# Reading a nanobody interface on RNA 2',3'-cyclic phosphodiesterase

The target, RNA 2',3'-cyclic phosphodiesterase from Aquifex aeolicus: MKVVRAFVGFFTSKSINEVAERIKKEVDLKIMGKWVEPQNVHMTLQFLGDITEAQAIEVIKNLQEISKKNIPFRIKYKGLGVFPDVKRPRVLWIGVSEGANKLTNLAKEVARLNAKKGIIPKNSKNFVPHVTICRIKSYDRKTLNELLRKYRTVEFGEDEVNKIALISSTLTSVGPIYTVVEEFYLGG

The starting nanobody: QVQLVESGGGMVQPGGSLRLSCAASGHTFSYYDMSWVRRAPGKGPEWVSVIDPSGDYTYYADSVKGRFTISRDNAKNTLYLQMNSLKPEDTALYYCARDIAEYAMKQDYDHWGQGTQVTVSS

The two are predicted to dock like this:
């Protein structure tokens, strides 16, 4: 049985695609790890893990229905954060201010429809919109704390959320390769 | 179905070493972050360590840094935890867990093993 690693989401626009490279340069090796390449910068609405072709077909049907029921909306990218928390920072990310509740509602609808067919576990209850820019390997604590404080209120740009996609990933020695399996524009 | 099976636990004196293994099946192991989590008697779960899909990025709880080393062999679908300089406070049931924290901020894990007991006593 063939499976693919997949998620539901969308790639970000040029407004924030180069933030990872800019922040990487600013911290000058005091925060090291896998910095996200511009072409890979994306918003995840739902991580699906391993899915079969049959499950992918059901996800695609669900995304088509969701796209018809939603209209495009604006989001604004603001601030930096870490997951899971500042004491063990594994992921550095860009947050969302304007449009965060609309992204959250969209993610909940995606999860609700996909749960009906047993495509994902009944689990994700707390979606927080974010865009990953670095998987941290090592860091200087003072540098990280100053970075988070400096950027807490900085706006990096904006996007119009006008489509959603099923995206598969293949891990390679140089990082993931993302392939759009199917995408749908909001508003039908 | 996803299965995670831990092994390698046992009794050891303080200062000793153990190597835990976790055999994964029922999913594409190489796609996932994997964590070790432990539960001491009468206590809640405590995160120990995590490793990313490539094996290149590892993170440790402060209480184990410098003593424990997480690793993985994607060809064998196996996660490892090398535990050195063991202390009585490391006594716990150790679980391997499939880590999803990157994708779901407030849900760290979606699958757990049954655990392997580590007891450190003189």
């Amino acid at each position: 049985m063939k499976v693919v690693r997949a998620f539901v989401g969308f790639f970000t626009s040029k407004s924030i695609n180069e933030v990872a490279e800019r922040i990487k340069k600013e911290v000058d090796l005091k925060i090291m790890g896998k910095w996200v390449e511009p072409q890979n910068v994306h918003m995840t609405l739902q991580f699906l893990g391993d899915i079969t072709e049959a499950q992918a077909i059901e996800v695609i049907k669900n995304l088509q229905e969701i796209s018809k029921k939603n209209i495009p909306f604006r989001i604004k990218y603001k601030g930096l954060g870490v997951f899971p928390d500042v004491k063990r920072p594994r992921v550095l990310w860009i947050g969302v201010s304007e449009g965060a509740n609309k992204l959250t509602n969209l993610a909940k609808e995606v999860a609700r429809l996909n749960a009906k067919k047993g495509i994902i576990p009944k689990n994700s209850k707390n979606f927080v919109p974010h865009v990953t820019i670095c998987r941290i390997k090592s860091y200087d604590r003072k540098t990280l704390n100053e970075l988070l404080r400096k950027y807490r209120t900085v706006e990096f740009g904006e996007d119009e959320v006008n489509k959603i996609a099923l995206i598969s990933s293949t891990l390679t020695s140089v990082g993931p390769i993302y392939t759009v399996v199917e995408e749908f524009y909001l508003g039908g | 179905q996803v299965q995670l099976v831990e092994s390698g636990g046992g009794m050891v004196q303080p200062g000793g070493s153990l190597r835990l293994s976790c055999a994964a099946s029922g999913h594409t192991f190489s796609y996932y972050d994997m964590s070790w989590v432990r539960r001491a008697p009468g206590k809640g779960p405590e995160w120990v360590s995590v490793i990313d899909p490539s094996g290149d990025y590892t993170y440790y709880a402060d209480s184990v840094k410098g003593r424990f080393t997480i690793s993985r062999d994607n060809a064998k679908n196996t996660l490892y935890l090398q535990m050195n300089s063991l202390k009585p406070e490391d006594t716990a049931l150790y679980y391997c867990a499939r880590d999803i924290a990157e994708y779901a901020m407030k849900q760290d894990y979606d699958h757990w093993g049954q655990g392997t007991q580590v007891t450190v006593s003189s």

The site is rich in basic residues. Target Arg88, Arg90 and Arg135 meet acidic binder side chains, while CDR1 lies against target Arg5, Phe47 and Asp50, and CDR3 reaches the target loop around Asn126. Numbering is sequential along each chain, not by an antibody scheme. All structures and binding effects here are computed, and none comes from an experiment.

## 1. p.Val50Gln

Problem: Binder Val50, in CDR2, rests against target Arg90. What does a longer, polar glutamine do here?

Solution: Computed binding holds steady, so the starting design remains the parent, the best design so far. Gln50 hydrogen-bonds to Arg90, but the pose shifts and CDR1 loses contacts with target Val4 and Asp50. Gains and losses may cancel.

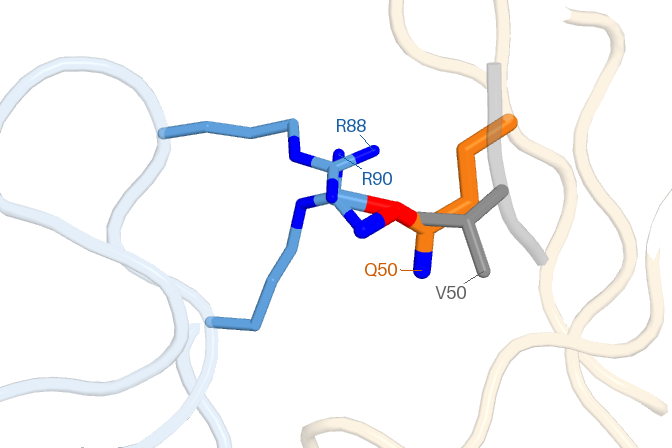
The p.Val50Gln change, old side chain gray and new orange, with target Arg88 and Arg90 in blue. In every panel, a dashed line is a polar contact in that particular model; the text follows the consensus of the predictions, so the two can differ.

## 2. p.Tyr57Phe

Problem: Binder Tyr57, in CDR2, lies against target Gly33, Lys34, Arg135 and Lys137 and hydrogen-bonds to the Lys34 backbone. Does its hydroxyl matter?

Solution: The variant roughly ties in silico and is set aside. Phe57 loses the hydrogen bond but keeps all four neighbours, suggesting that the hydroxyl is dispensable.

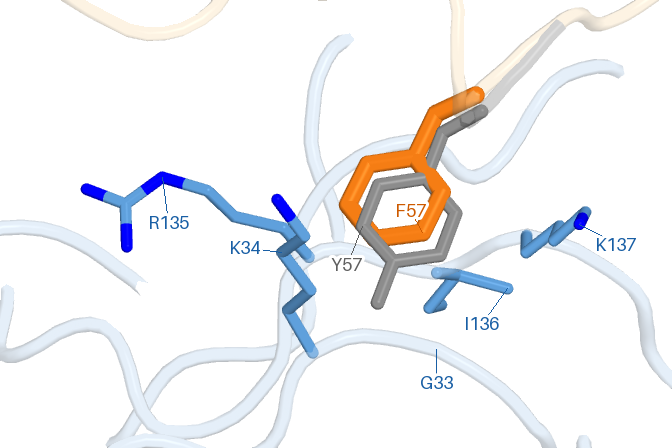
The p.Tyr57Phe change beside target Gly33, Lys34, Arg135 and Lys137.

## 3. p.Val50Thr

Problem: Threonine has nearly the shape of binder Val50 but carries a hydroxyl. How does it fare against target Arg90?

Solution: It is predicted to boost binding, and this variant becomes the parent. Thr50 touches the same arginine, so the contacts leave the gain unexplained. Perhaps a compact polar group suits this charged neighbour better than greasy valine or long glutamine.

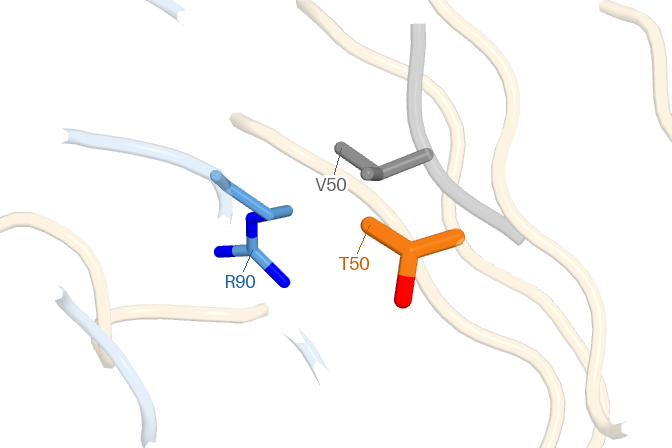
The p.Val50Thr change next to target Arg90.

## 4. p.Met105Trp

Problem: In this parent, binder Met105 in CDR3 only grazes target Asn126. What happens with a bulky tryptophan?

Solution: A slight predicted gain follows, and the change is kept. Trp105 lies against target Asn126 and Val128, and its backbone hydrogen-bonds to Asn126, which probably seats CDR3 more firmly on that loop.

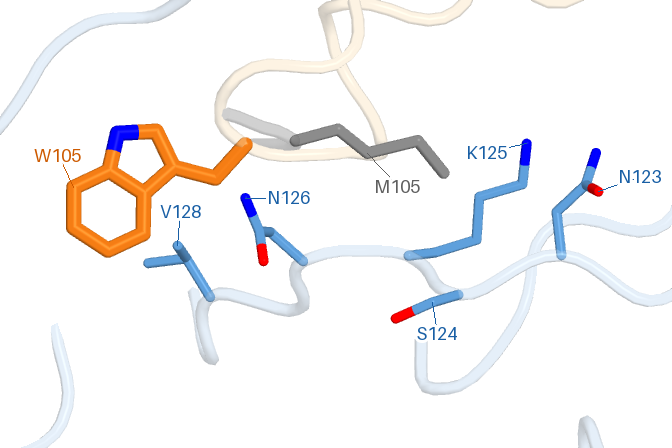
The p.Met105Trp change near target Asn126 and Val128.

## 5. p.Glu102Gln and p.Lys106Thr

Problem: In CDR3, binder Glu102 forms a salt bridge with target Arg135 and contacts Val91 and His130, while binder Lys106 brushes target Asn126. What if both charges go?

Solution: Computed binding goes down, and the parent stays. Gln102 keeps only a hydrogen bond to Arg135, and Thr106 hardly reaches the target. The lost salt bridge is a plausible cause, though neither change is tested alone.

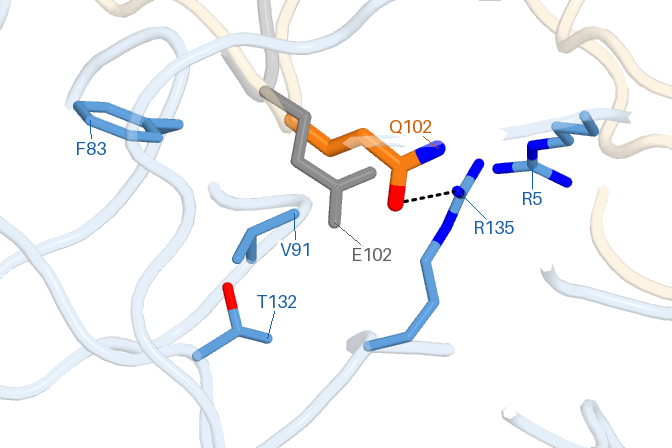
The p.Glu102Gln change with target Val91 and Arg135.

## 6. p.Asp33Trp and p.Ala104Met

Problem: Binder Asp33, in CDR1, forms salt bridges with target Arg90 and Arg135, and binder Ala104, in CDR3, skims target Asn126. How do two larger, hydrophobic residues compare?

Solution: The variant underperforms in silico and is dropped. Met104 reaches target Lys122, but Trp33 finds no stable partner, and other CDR1 contacts disappear. Removing an acid beside two arginines may be costly, although Met104 could share the blame.

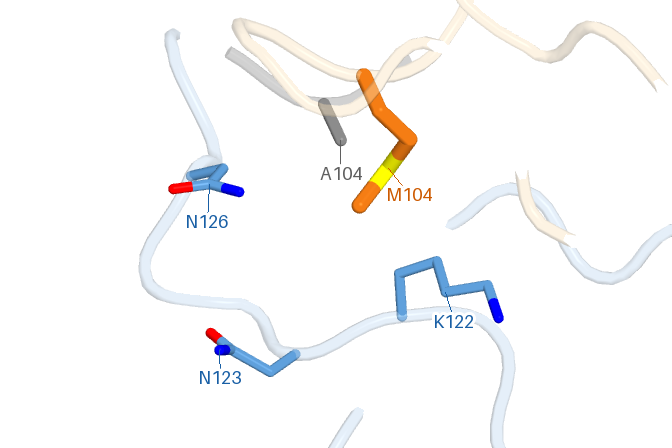
The p.Ala104Met change near target Lys122, Asn123 and Asn126.

## 7. p.Ala101Tyr and p.Ala104Leu

Problem: Binder Ala101 sits against target Pro84, and binder Ala104 lightly touches target Asn126. What comes of enlarging both CDR3 alanines?

Solution: The predicted loss is large, and the parent stands. The model cannot place this variant reliably, so there are no contacts to interpret. Crowding at either position is one possibility.

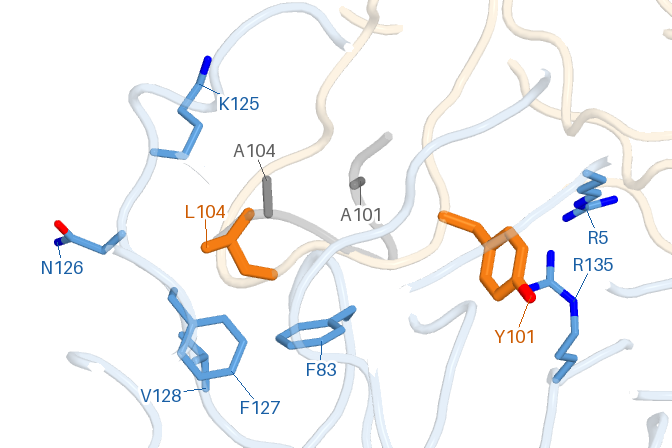
The p.Ala101Tyr and p.Ala104Leu changes with target Phe83, Asn126 and Val128.

## 8. p.Ala104Gly and p.Lys106Asp

Problem: Binder Ala104 and Lys106 each make only glancing contact with target Asn126. What follows from removing a methyl group and reversing a charge?

Solution: Computed binding goes up sharply, and both changes are carried forward. Gly104 forms a backbone-to-backbone hydrogen bond with target Val128, while Asp106 hydrogen-bonds to target Lys125 and Asn126. Binder Trp105 gives up its hydrogen bonds to Asn126, bonds instead to the backbone of target Leu45, and settles against the target helix at Ala107 and Lys108. Glycine probably lets the backbones approach closely, and aspartate may suit this lysine-bearing loop.

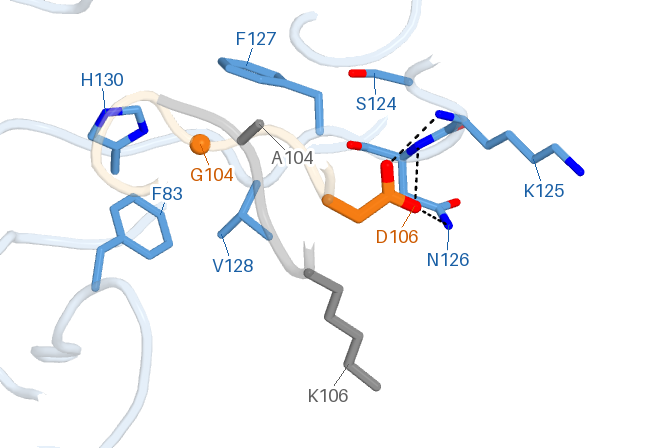
The p.Ala104Gly and p.Lys106Asp changes beside target Lys125, Asn126 and Val128.

## 9. p.Ile100Glu and p.Gly104Trp

Problem: Binder Ile100, in CDR3, has no lasting target contact, and binder Gly104 bonds to the backbone of target Val128. What do an acid and a large ring bring?

Solution: They are predicted to diminish binding greatly, and neither is kept. In a different pose, Glu100 pairs with target Arg5, and Trp104 meets target Phe47 and Lys122. These contacts apparently cannot replace the parent's close backbone fit.

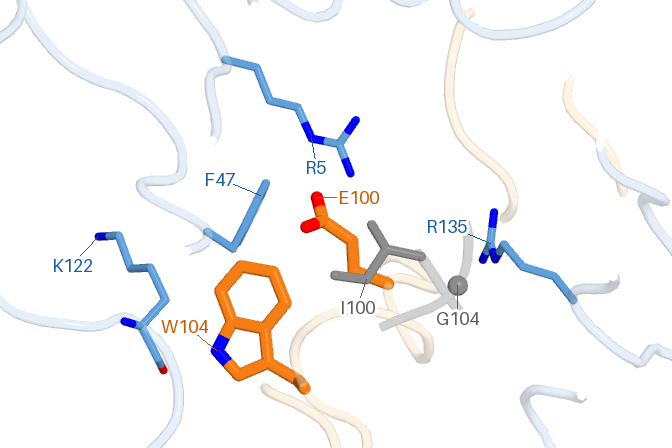
The p.Ile100Glu and p.Gly104Trp changes near target Arg5, Phe47 and Lys122, with the parent overlaid on the new pose.

## 10. p.Ser35Trp and p.Asp99Trp

Problem: Target Arg90 is grazed by binder Ser35 in CDR1 and forms a salt bridge with binder Asp99 in CDR3. How do two tryptophans serve here?

Solution: Computed binding falls steeply, leaving the parent in place. No dependable pose emerges. Tryptophan can stack on arginine, but here the added bulk, the missing charge or both may disrupt the fit.

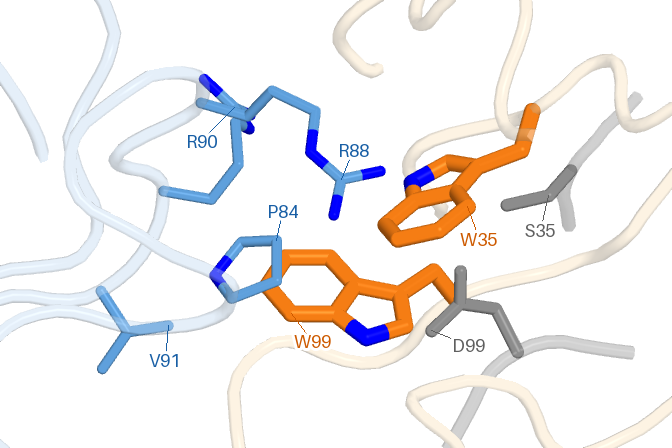
The p.Ser35Trp and p.Asp99Trp changes near target Arg88 and Arg90.

## 11. p.His27Asn and p.Ile100Ser

Problem: Binder His27, in CDR1, just reaches target Asp50, and binder Ile100 has no steady partner on the target. Do smaller, polar residues make a difference?

Solution: The variant underperforms badly in silico and is discarded. The pose changes, with Ser100 against target Phe47 and Asn27 making no lasting contact. The contacts do not explain a loss this large; either position might help shape its own loop.

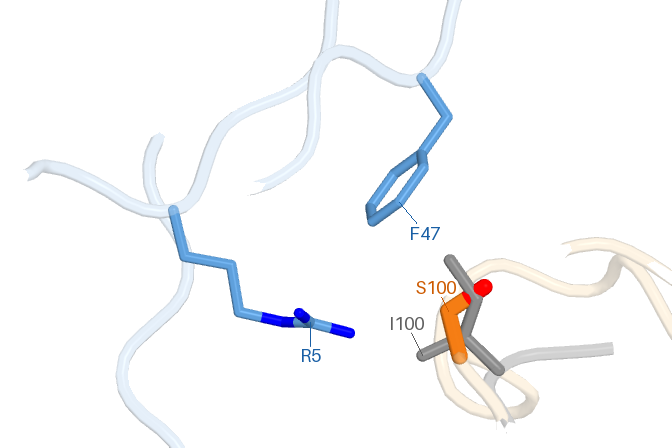
The p.Ile100Ser change near target Arg5 and Phe47, with the parent overlaid on the new pose.

## 12. p.Gly104Ala

Problem: Binder Gly104 hydrogen-bonds to the backbone of target Val128. What happens if alanine returns while binder Asp106 stays?

Solution: The result is a large predicted loss, so glycine remains. The Val128 bond disappears, Ala104 merely brushes target Phe83 and Asn123, and the shifted pose costs binder Thr28 contacts with target Asp50. This change isolates the importance of Gly104 in this parent. The fit probably needs either the space or the backbone flexibility that glycine offers.

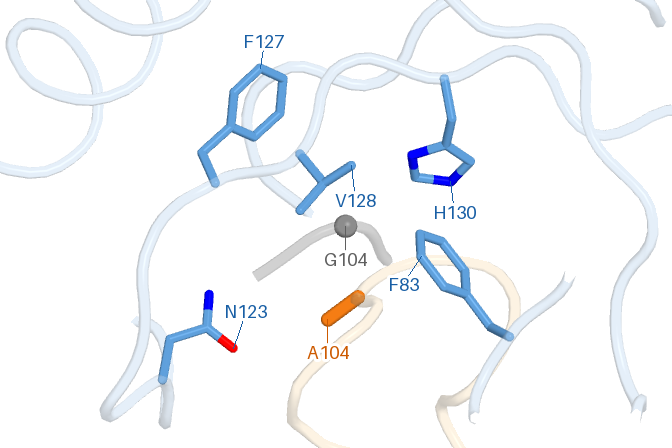
The p.Gly104Ala change with target Phe83, Asn123 and Val128.

## 13. p.His27Phe and p.Ile100Met

Problem: Binder His27 still skims target Asp50, and binder Ile100 still lacks a steady contact. What about an aromatic phenylalanine and a flexible methionine?

Solution: This variant slightly outperforms the parent in silico and replaces it. Phe27 remains marginal at Asp50, while Met100 rests on target Phe47. Ser100 also reached that ring, so contact alone is not enough. Hydrophobic character may help, but the two changes cannot be credited separately.

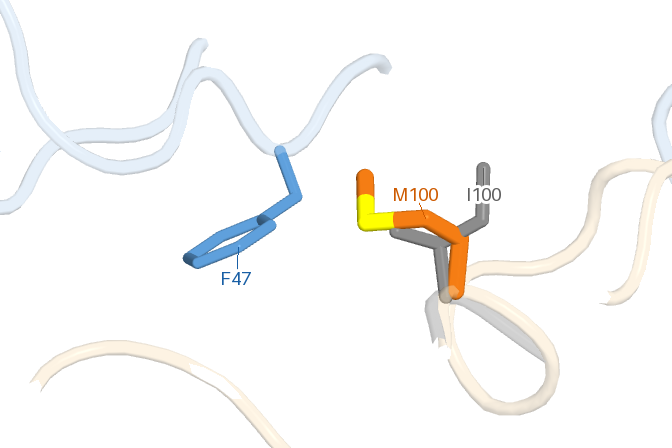
The p.Ile100Met change beside target Phe47.

## 14. p.Thr28Lys

Problem: Binder Thr28, in CDR1, hydrogen-bonds to target Asp50 through both backbone and side chain. What does a positive charge do beside this acid?

Solution: Computed binding is essentially unchanged, and Thr28 stays. Lys28 keeps the backbone bond and touches target Val3, but loses the side-chain bond and forms no salt bridge. The trade appears even.

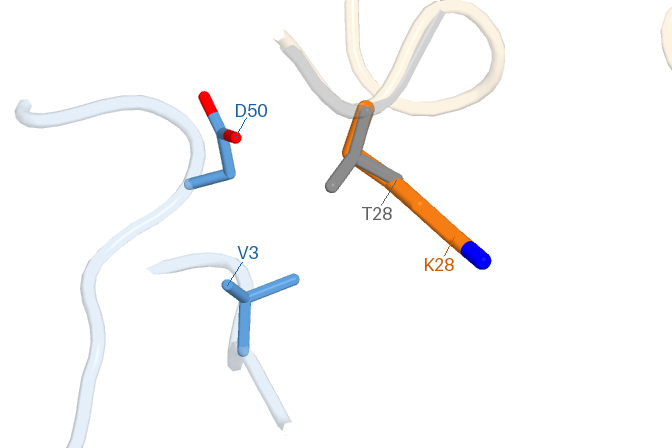
The p.Thr28Lys change with target Val3 and Asp50.

## 15. p.Trp105Asp

Problem: Binder Trp105 bonds to the backbone of target Leu45 and lies between the target's helix (Ala107, Lys108, Ala111) and loop (Ser124, Asn126, Phe127). How does aspartate compare on this basic target?

Solution: It is predicted to diminish binding severely, and tryptophan is retained. In a different pose, Asp105 touches target Phe83 and forms a salt bridge with Lys125. One charge pair seems a poor substitute for the ring's broad packing.

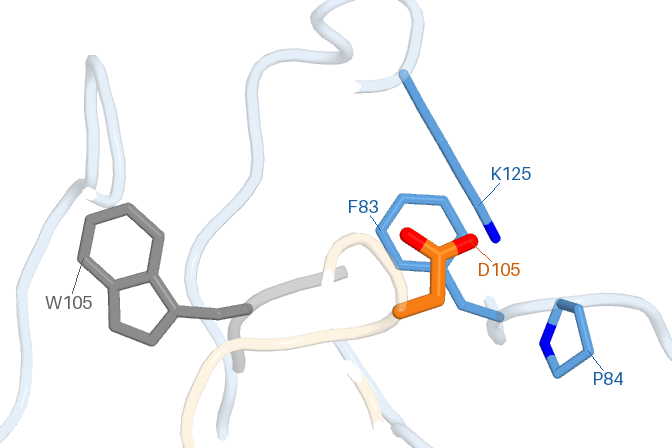
The p.Trp105Asp change near target Phe83, Pro84 and Lys125, with the parent overlaid on the new pose.

## What this target wants

The best design is variant 13, with computed binding far above that of the start. It carries p.His27Phe, p.Val50Thr, p.Ile100Met, p.Ala104Gly, p.Met105Trp and p.Lys106Asp.

Its sequence: QVQLVESGGGMVQPGGSLRLSCAASGFTFSYYDMSWVRRAPGKGPEWVSTIDPSGDYTYYADSVKGRFTISRDNAKNTLYLQMNSLKPEDTALYYCARDMAEYGWDQDYDHWGQGTQVTVSS

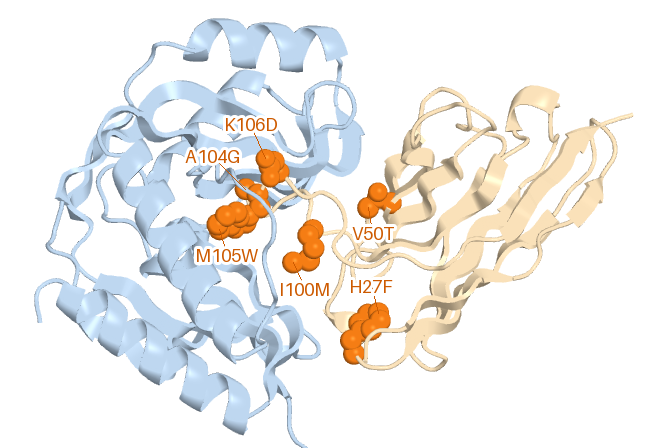
The final complex, target pale blue and binder pale orange, with side chains that differ from the start as orange spheres.

Above all, the predictions favor a CDR3 that fits closely along the target loop: glycine at binder position 104 against target Val128, and tryptophan at 105 between that loop and the helix. Aspartate at 106 adds hydrogen bonds to target Asn126, though its own share is untested.

They also favor keeping binder Asp99, Glu102 and Asp108 opposite target Arg90, Arg135 and Arg88, respectively, with a compact, polar threonine at binder position 50. Binder Thr28, Tyr31, Tyr32 and Tyr103 cover the target patch around Arg5, Phe47 and Asp50, while binder Tyr57 and Tyr59 lie along the target strand around Ile136. Binder Phe27 and Met100 together add a small predicted benefit.

The modelled results argue against any side chain at binder position 104 and against trading the ring at 105 for a small acid. Less directly, because the changes come in pairs, they discourage removing the acids at 33, 99 or 102, adding bulk at 35 or 101, and making 100 polar. When a new salt bridge comes with a different overall pose, as it does twice here, it is no assurance of a predicted gain.